Student: The target is L-dopachrome isomerase from Verrucomicrobiota: MPYLNIETNGSLAPSKSESILKNLSTQIASLLGKPEDYVMVRIGFSPSMSFAGTTEACAFCILINLGLDDLQIPDLSQALTNAVSHALSIRPERIYLRFESPQRSHFAHNGNPFA

The starting binder is an antibody Fv: VH: EVQLQESGPSLVKPSQTLSLTCSVTGDSITDNYSSWIRKFPGNKLEYMGYIYDERHIKYHPSLKSRISITRDTSKNQYYLQLNSVTTEDTATYYCARRNSMYWGQGTSVTVSS VL: DIVLTQSPATLSVTPGDSVSLSCRASQSVDLLLHWYQQKSHESPRLLIKYISILNSGIPSRFSGSGSGTDFTLSINSVETEDFGMYFCQQNIDPLATFGGGTKLEIK

Predicted complex (target, then binder):
């Protein structure tokens, strides 16, 4: 159920891509309390991004997860921002993170809604 | 207000099976891992195992041959079964959820003849 | 299997002292290292999560630091209510493990 989508104008050596994706996937599974079997992580690279009037490295992240606990959002925000910052060498203050918790009937895997 | 409450016997004889129930309110057991943790008299904590769903269950290696963790989603409860207990299983047993963020009160279980 | 080694096993202090408790992991646990306090006859209480994030309601005299395999819980100016057991926990494998604990006791 967890899907982390990262859009960034940062760069990542191709030789590091697989290890970073695996590391983020493990961290997301643990942070959200979900089996890694359900975790998807995507990093998209776009040189055409700016934040705060500069084109220095930045990221916009969306985390989609079923059953988000609102009480955990402040701490998840810090932990996930730190995870992305460390993975991509992007300053935390240049990372946006948006959380989405869809209805189970509106989210599907392998042809089946989670409802 | 997530609340977890252990229930079950406080005294079990050696070679018998310890059975405990965790009742969960304020949260659905389908949304995260559900686990059992115990504290021994020497103040050591042991993470006994977890269940997420019937395909994602894992146990501490030392307990694997005699532990079972199951759930009933209709009652929002999950269970511990520990077979063939010995006096070394005397401990306080806790249920815990959401990466050990929420803990029950604990239930003291003594294994004695 | 990840082993967490806590030191010292016992730490005797007077109220007002500042102390540091160590937790060492046998391999990297990334950011997934947490600290718990347990007083007699109580359930464990989460103090610090994800190395350094103070849990809601925990006094600011508690702080966490470290990275990779070496982690520290610091208590600035210990108060009488702080005496008890302290445990580190990792959960990078969904099957979590705890350290052996450090007992903080009055001198």
């Amino acid at each position: 159920m967890p899907y982390l989508n990262i859009e960034t104008n940062g760069s990542l050596a191709p030789s590091k891509s697989e290890s970073i994706l695996k590391n983020l996937s493990t961290q997301i599974a643990s942070l959200l309390g979900k089996p890694e079997d359900y975790v998807m992580v995507r990093i998209g690279f776009s040189p055409s991004m700016s934040f705060a009037g500069t084109t220095e490295a930045c990221a916009f992240c969306i985390l989609i997860n079923l059953g988000l606990d609102d009480l955990q959002i402040p701490d998840l925000s810090q932990a996930l921002t730190n995870a992305v910052s460390h993975a991509l060498s992007i300053r935390p203050e240049r990372i946006y993170l948006r959380f989405e918790s869809p209805q189970r009937s509106h989210f599907a895997h392998n042809g089946n809604p989670f409802a | 207000e997530v609340q977890l409450q252990e229930s079950g016997p406080s005294l079990v004889k050696p070679s018998q099976t310890l059975s405990l129930t965790c009742s969960v309110t304020g949260d659905s057991i389908t949304d995260n891992y559900s686990s059992w943790i115990r504290k021994f008299p020497g103040n050591k904590l042991e993470y006994m195992g977890y269940i997420y769903d019937e395909r994602h269950i894992k146990y501490h290696p030392s307990l694997k041959s005699r532990i079972s963790i199951t759930r009933d989603t209709s009652k929002n409860q999950y269970y511990l079964q520990l077979n063939s207990v010995t006096t070394e299983d005397t401990a306080t047993y806790y249920c815990a959820r959401r990466n050990s963020m929420y803990w029950g009160q604990g239930t003291s279980v003594t294994v004695s003849s | 299997d990840i082993v967490l080694t806590q030191s010292p096993a016992t730490l005797s202090v007077t109220p007002g002292d500042s102390v540091s408790l160590s937790c060492r992991a046998s391999q990297s646990v990334d950011l997934l290292l947490h600290w718990y306090q347990q007083k007699s006859h109580e359930s464990p209480r989460l103090l610090i999560k994800y190395i350094s994030i103070l849990n809601s309601g925990i006094p600011s005299r508690f702080s966490g630091s470290g990275s990779g395999t070496d982690f520290t819980l610091s208590i600035n100016s210990v108060e009488t209510e702080d005496f008890g057991m302290y445990f580190c926990q990792q959960n990078i494998d969904p099957l979590a493990t705890f350290g052996g604990g450090t007992k903080l006791e009055i001198k």

How does it sit?

Tutor: All structures and outcomes here are a structural model's predictions, plausible but unverified. Binder residues carry HC or LC, for heavy or light chain, and the rest are the target's. Numbering is sequential along each chain.

The first two HC loops cover the target from Leu32 to Tyr38, while the third reaches Gly67, Asp69 and Gln72. The LC lies against the helices bearing Asn23 to Leu31 and Asp75 to Ala83.

Student: Is HC Y52T an upgrade?

Tutor: No, a large predicted downgrade. In CDR-H2, HC Tyr52 rests against Met1, Lys34 and Pro35 and hydrogen-bonds to Lys34. Threonine is probably too short to do this, though the variant cannot be placed reliably.

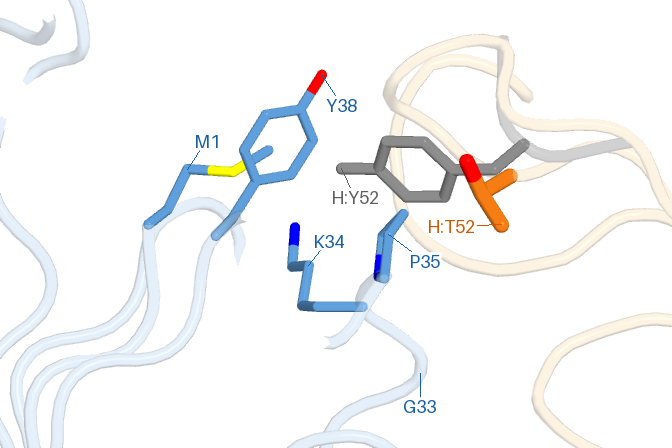
HC Y52T overlaid on the parent's pose near Met1, Lys34 and Pro35, with the old side chain gray, the new orange and target residues blue. The close-ups each come from a single predicted structure, whose polar contacts are dashed; the text counts only contacts that most of the models share.

Student: Is HC R98I expected to increase affinity?

Tutor: No; no change is expected. In CDR-H3, HC Arg98 hydrogen-bonds to Gln72 and the Gly67 backbone. Isoleucine makes no lasting contact, so those bonds seem to add little in this parent.

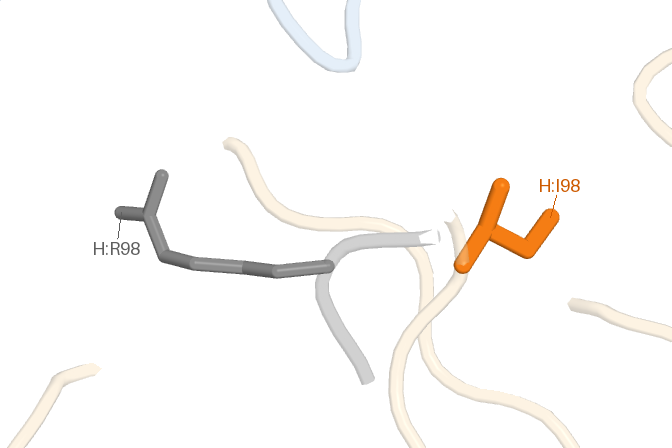
HC R98I, with the parent overlaid on the new pose and no target residue near enough to draw.

Student: Is HC R98N + LC L31V harmful or helpful?

Tutor: Neither, apparently. The arginine's bonds vanish again, and the smaller LC Val31 in CDR-L1 gives up packing with Asn82 and Ala83, only grazing Gln27.

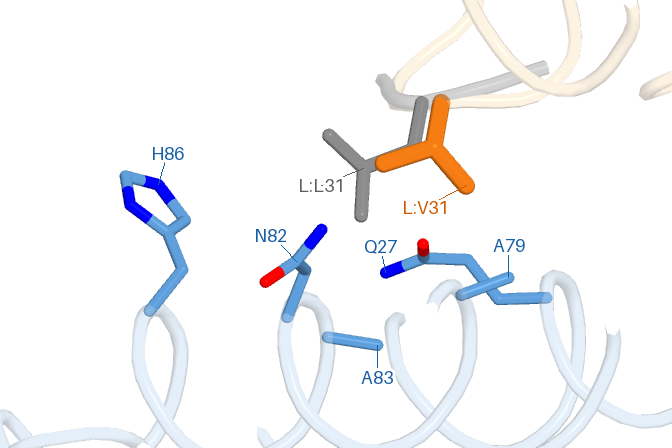
LC L31V near Gln27, Asn82 and Ala83.

Student: Is LC L32F + LC N91D an upgrade?

Tutor: No, more of a predicted sidegrade. LC Phe32 adds Gln27 to its packing against Ser30 and Leu31, but LC Asp91 loses the hydrogen bonds to Ser30. Elsewhere, HC Arg98 gains a salt bridge to Asp69 while some LC packing goes. Gains and losses may cancel.

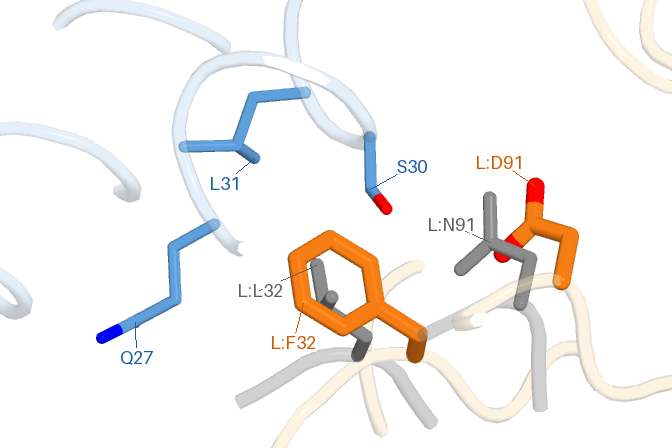
LC L32F + LC N91D near Gln27, Ser30 and Leu31.

Student: Should LC N91T increase affinity?

Tutor: Yes, an increase is expected, and this becomes the parent. In CDR-L3, LC Thr91 keeps its backbone bond to Ser30 but drops the side-chain one. HC Arg98 gains the Asp69 salt bridge, which may help, although it also appears in the previous variant without net benefit.

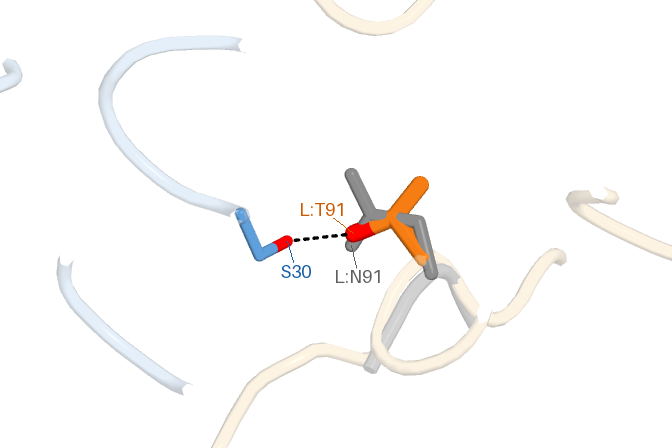
LC N91T beside Ser30.

Student: Is HC D31H + HC H56Q harmful or helpful?

Tutor: Very harmful, apparently. In the parent, HC Asp31 in CDR-H1 pairs with Arg104, while HC His56 lies against Pro35 and Tyr38 and hydrogen-bonds to Asp37. The variant has no dependable pose, and either mutation could be responsible.

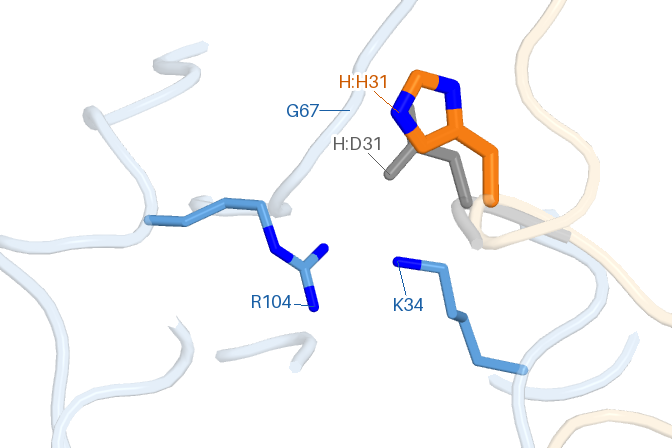
HC D31H near Lys34, Gly67 and Arg104.

Student: Is HC D31E an upgrade?

Tutor: No, a sidegrade in the model. Glutamate preserves the backbone bond to Lys34, the Gly67 packing and the Arg104 salt bridge. It adds a bridge to Lys34, perhaps offset by the cost of ordering a longer side chain.

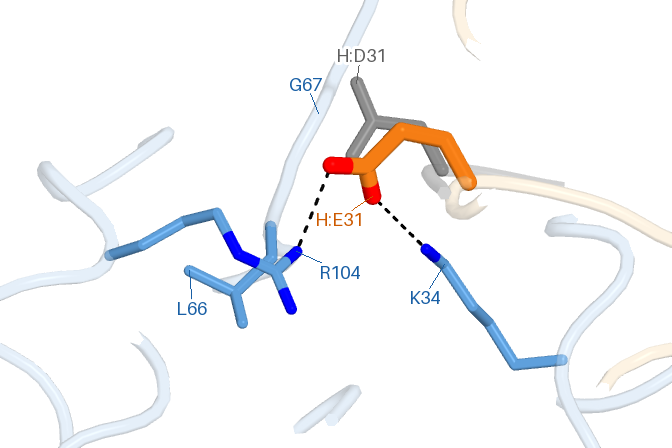
HC D31E near Lys34, Gly67 and Arg104.

Student: Is HC D53Y + HC R55K expected to raise affinity?

Tutor: No; a large decrease is expected. HC Asp53 hydrogen-bonds to Tyr38, which HC Arg55 only brushes. A bulky ring might crowd this spot, but with paired mutations and no trustworthy pose, that is a guess.

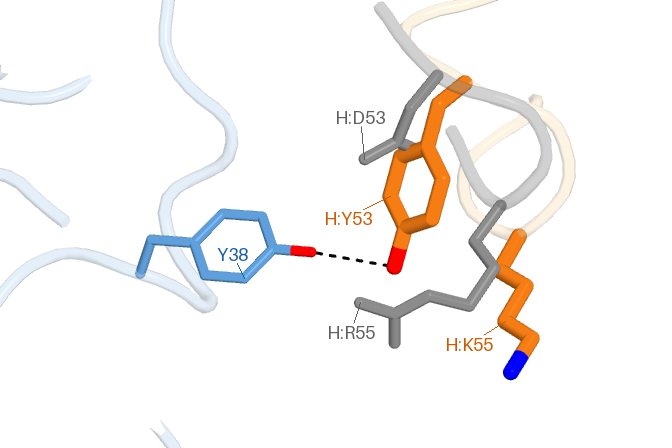
HC D53Y + HC R55K beside Tyr38.

Student: Is HC Y33Q + LC T91I harmful or helpful?

Tutor: Helpful, apparently, and both pass into the new parent. HC Tyr33 lies across Gly33, Lys34 and Pro35; glutamine keeps only Gly33 but forms a backbone-to-backbone hydrogen bond with it. LC Ile91 retains the backbone bond to Ser30. Removing the ring may let the main chains meet, though neither mutation is tested alone.

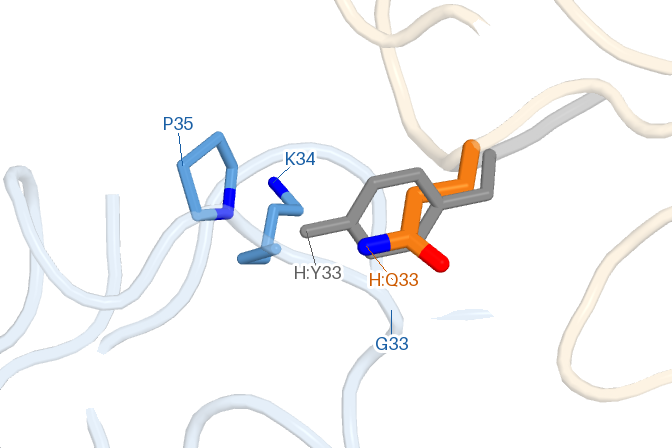
HC Y33Q near Gly33, Lys34 and Pro35.

Student: Is HC H56A an upgrade?

Tutor: No, a steep predicted downgrade. Alanine still touches Pro35 but loses the Tyr38 packing and the Asp37 hydrogen bond, and some CDR-H3 contacts go too. Histidine probably suits this patch because it offers both a flat ring and a hydrogen-bond donor.

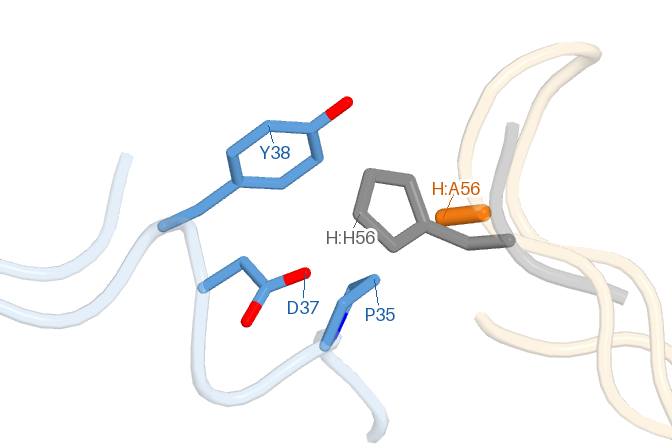
HC H56A near Pro35, Asp37 and Tyr38.

Student: Should LC D30Y + LC D93S increase affinity?

Tutor: Yes, an increase is expected, making this the parent. Where LC Asp30 touches only Gln27, tyrosine lies along both Asn23 and Gln27 and hydrogen-bonds to Asn23. LC Ser93 makes a backbone bond to Ser30, where aspartate has no stable contact. Either or both could supply the gain.

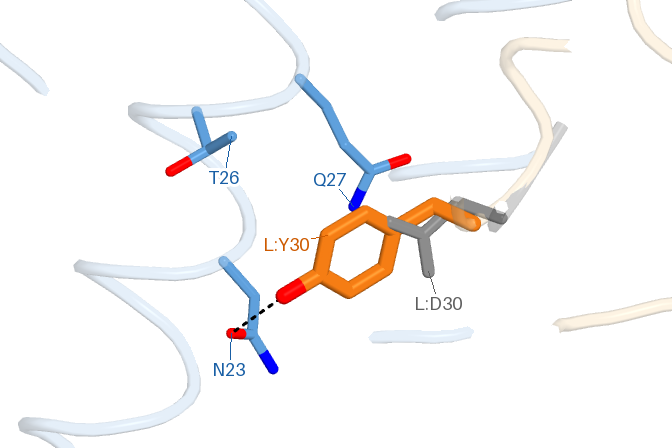
LC D30Y near Asn23, Thr26 and Gln27.

Student: On this parent, is HC D31E harmful or helpful?

Tutor: Neither, apparently. Glutamate again keeps aspartate's contacts and adds the Lys34 salt bridge. Either acid seems to satisfy this basic patch.

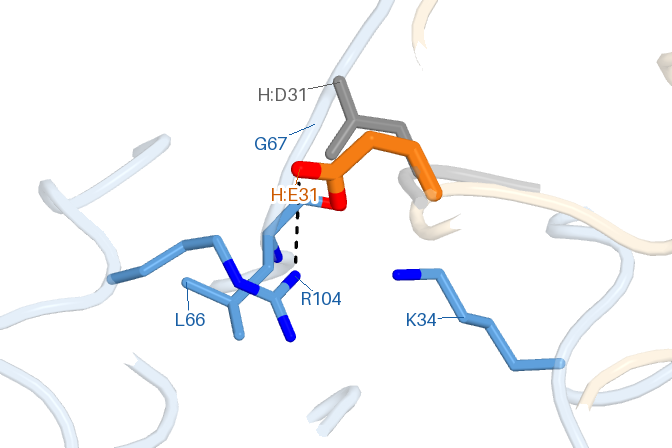
HC D31E beside Lys34, Leu66, Gly67 and Arg104.

Student: Is HC Y102D + LC S93R an upgrade?

Tutor: No, a predicted downgrade. The bonds from HC Tyr102 to Asp69 and LC Ser93 to Ser30 disappear, and neither replacement finds a steady partner. HC Asp27 also ends up near Asp69, where like charges may repel.

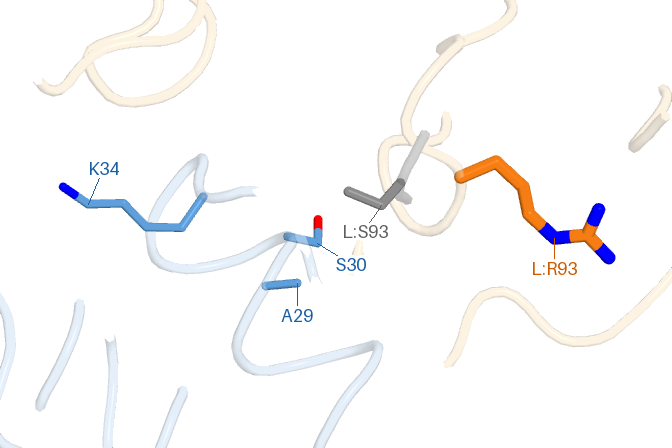
LC S93R near Ala29, Ser30 and Lys34.

Student: Is HC D31E + LC L31I expected to increase affinity?

Tutor: No; no change is expected. HC Glu31 adds the Lys34 bridge and a bond to the Gly67 backbone. LC Leu31 nestles against Ala79, Asn82 and Ala83, whereas isoleucine only skims the helices, seemingly at little cost.

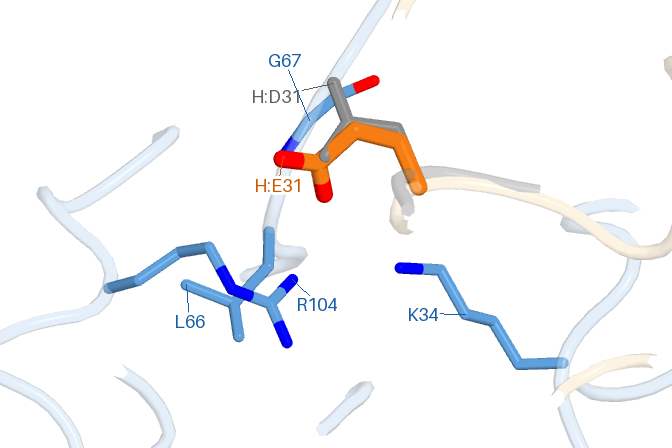
HC D31E with Lys34, Gly67 and Arg104.

Student: Is LC I91Y harmful or helpful?

Tutor: Neither, apparently. Both residues bond to Ser30 through their backbone, which may explain why the ring makes little difference.

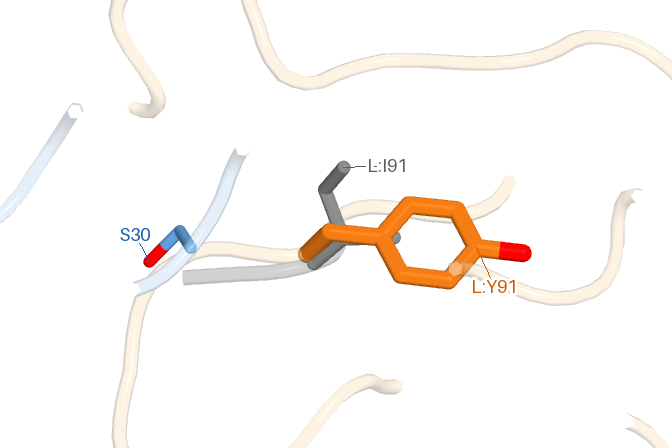
LC I91Y beside Ser30.

Student: Is LC L31I + LC L32G an upgrade?

Tutor: No, a downgrade in the model. LC Ile31 trades Asn82 and Ala83 for the target's Leu31, while LC Gly32 loses all of leucine's packing against Gln27, Ser30 and Leu31. Backbone bonds to Ser30 and Lys34 go elsewhere. Glycine is the likelier cause, since LC L31I is tolerated in another pairing.

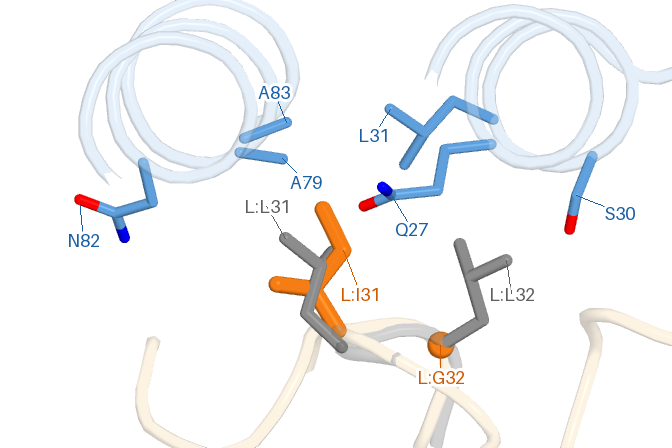
LC L31I + LC L32G near the target's Gln27, Ser30, Leu31 and Ala79.

Student: Should HC R98Y + LC L32T increase affinity?

Tutor: No; a decrease is expected. HC Tyr98 still touches Gln72 but lacks arginine's hydrogen bonds and Asp69 salt bridge. LC Thr32 loses leucine's hold on the helix around Ser30. Both losses may contribute.

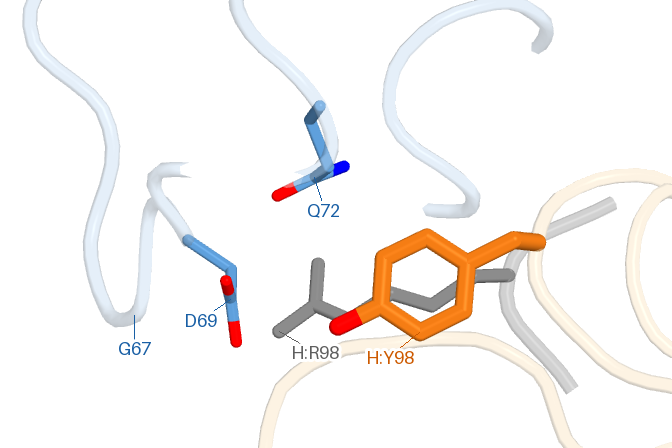
HC R98Y near Gly67, Asp69 and Gln72.

Student: On this parent, is HC R98I harmful or helpful?

Tutor: Harmful, apparently. Isoleucine gives up Gly67, Asp69 and Gln72, and HC Tyr102 loses its bond to Asp69. The same mutation is neutral in the starting design, perhaps because arginine has no salt bridge to lose there. A residue's value can depend on the rest of the binder.

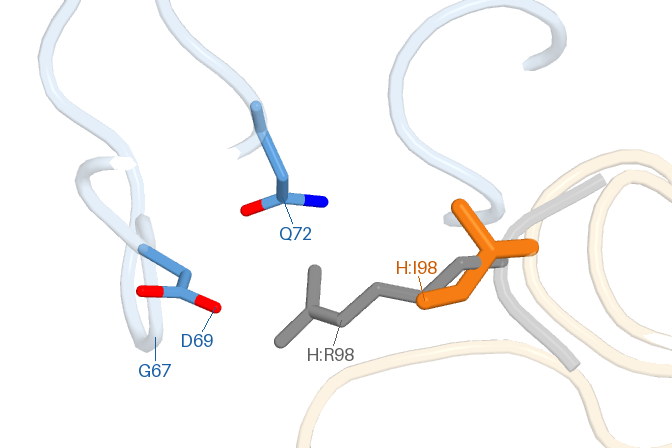
HC R98I near Gly67, Asp69 and Gln72.

Student: Which design comes out best?

Tutor: The one carrying HC Y33Q + LC D30Y + LC N91I + LC D93S: VH: EVQLQESGPSLVKPSQTLSLTCSVTGDSITDNQSSWIRKFPGNKLEYMGYIYDERHIKYHPSLKSRISITRDTSKNQYYLQLNSVTTEDTATYYCARRNSMYWGQGTSVTVSS VL: DIVLTQSPATLSVTPGDSVSLSCRASQSVYLLLHWYQQKSHESPRLLIKYISILNSGIPSRFSGSGSGTDFTLSINSVETEDFGMYFCQQIISPLATFGGGTKLEIK

It is predicted to be far better than the start, with moderate confidence in its interface.

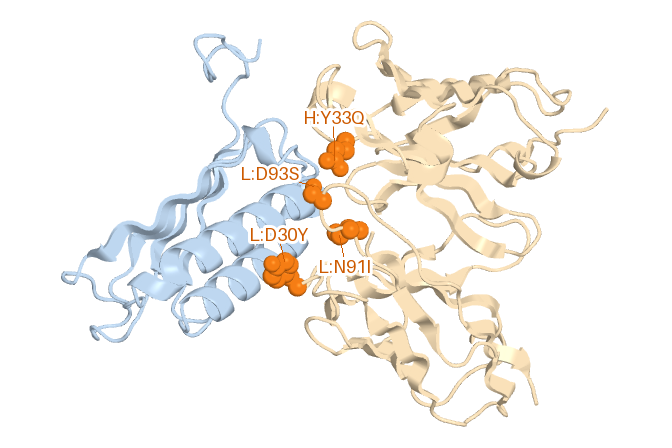
The whole complex, with the target pale blue, the binder pale orange and side chains that differ from the start as orange spheres.

Student: What does this target want from a binder?

Tutor: Around Lys34 to Tyr38, the predictions favor rings that also hydrogen-bond, HC Tyr52 and HC His56. They favor complementary charges too: either acid at HC 31 facing Arg104, and HC Arg98 facing Asp69, with HC Tyr102 alongside.

Along the helix from Asn23 to Leu31, they favor LC Tyr30 and a large hydrophobic residue, leucine or phenylalanine, at LC 32. Backbone bonds come from HC Gln33, LC Ser93 and LC 91, where isoleucine and tyrosine fare alike. Several of these preferences rest on paired mutations.

The predictions argue against shrinking HC 52, HC 56 or LC 32, or removing HC Arg98 once it pairs with Asp69. They also disfavor HC D53Y + HC R55K and HC Y102D + LC S93R. Extra contacts alone do not ensure a predicted gain.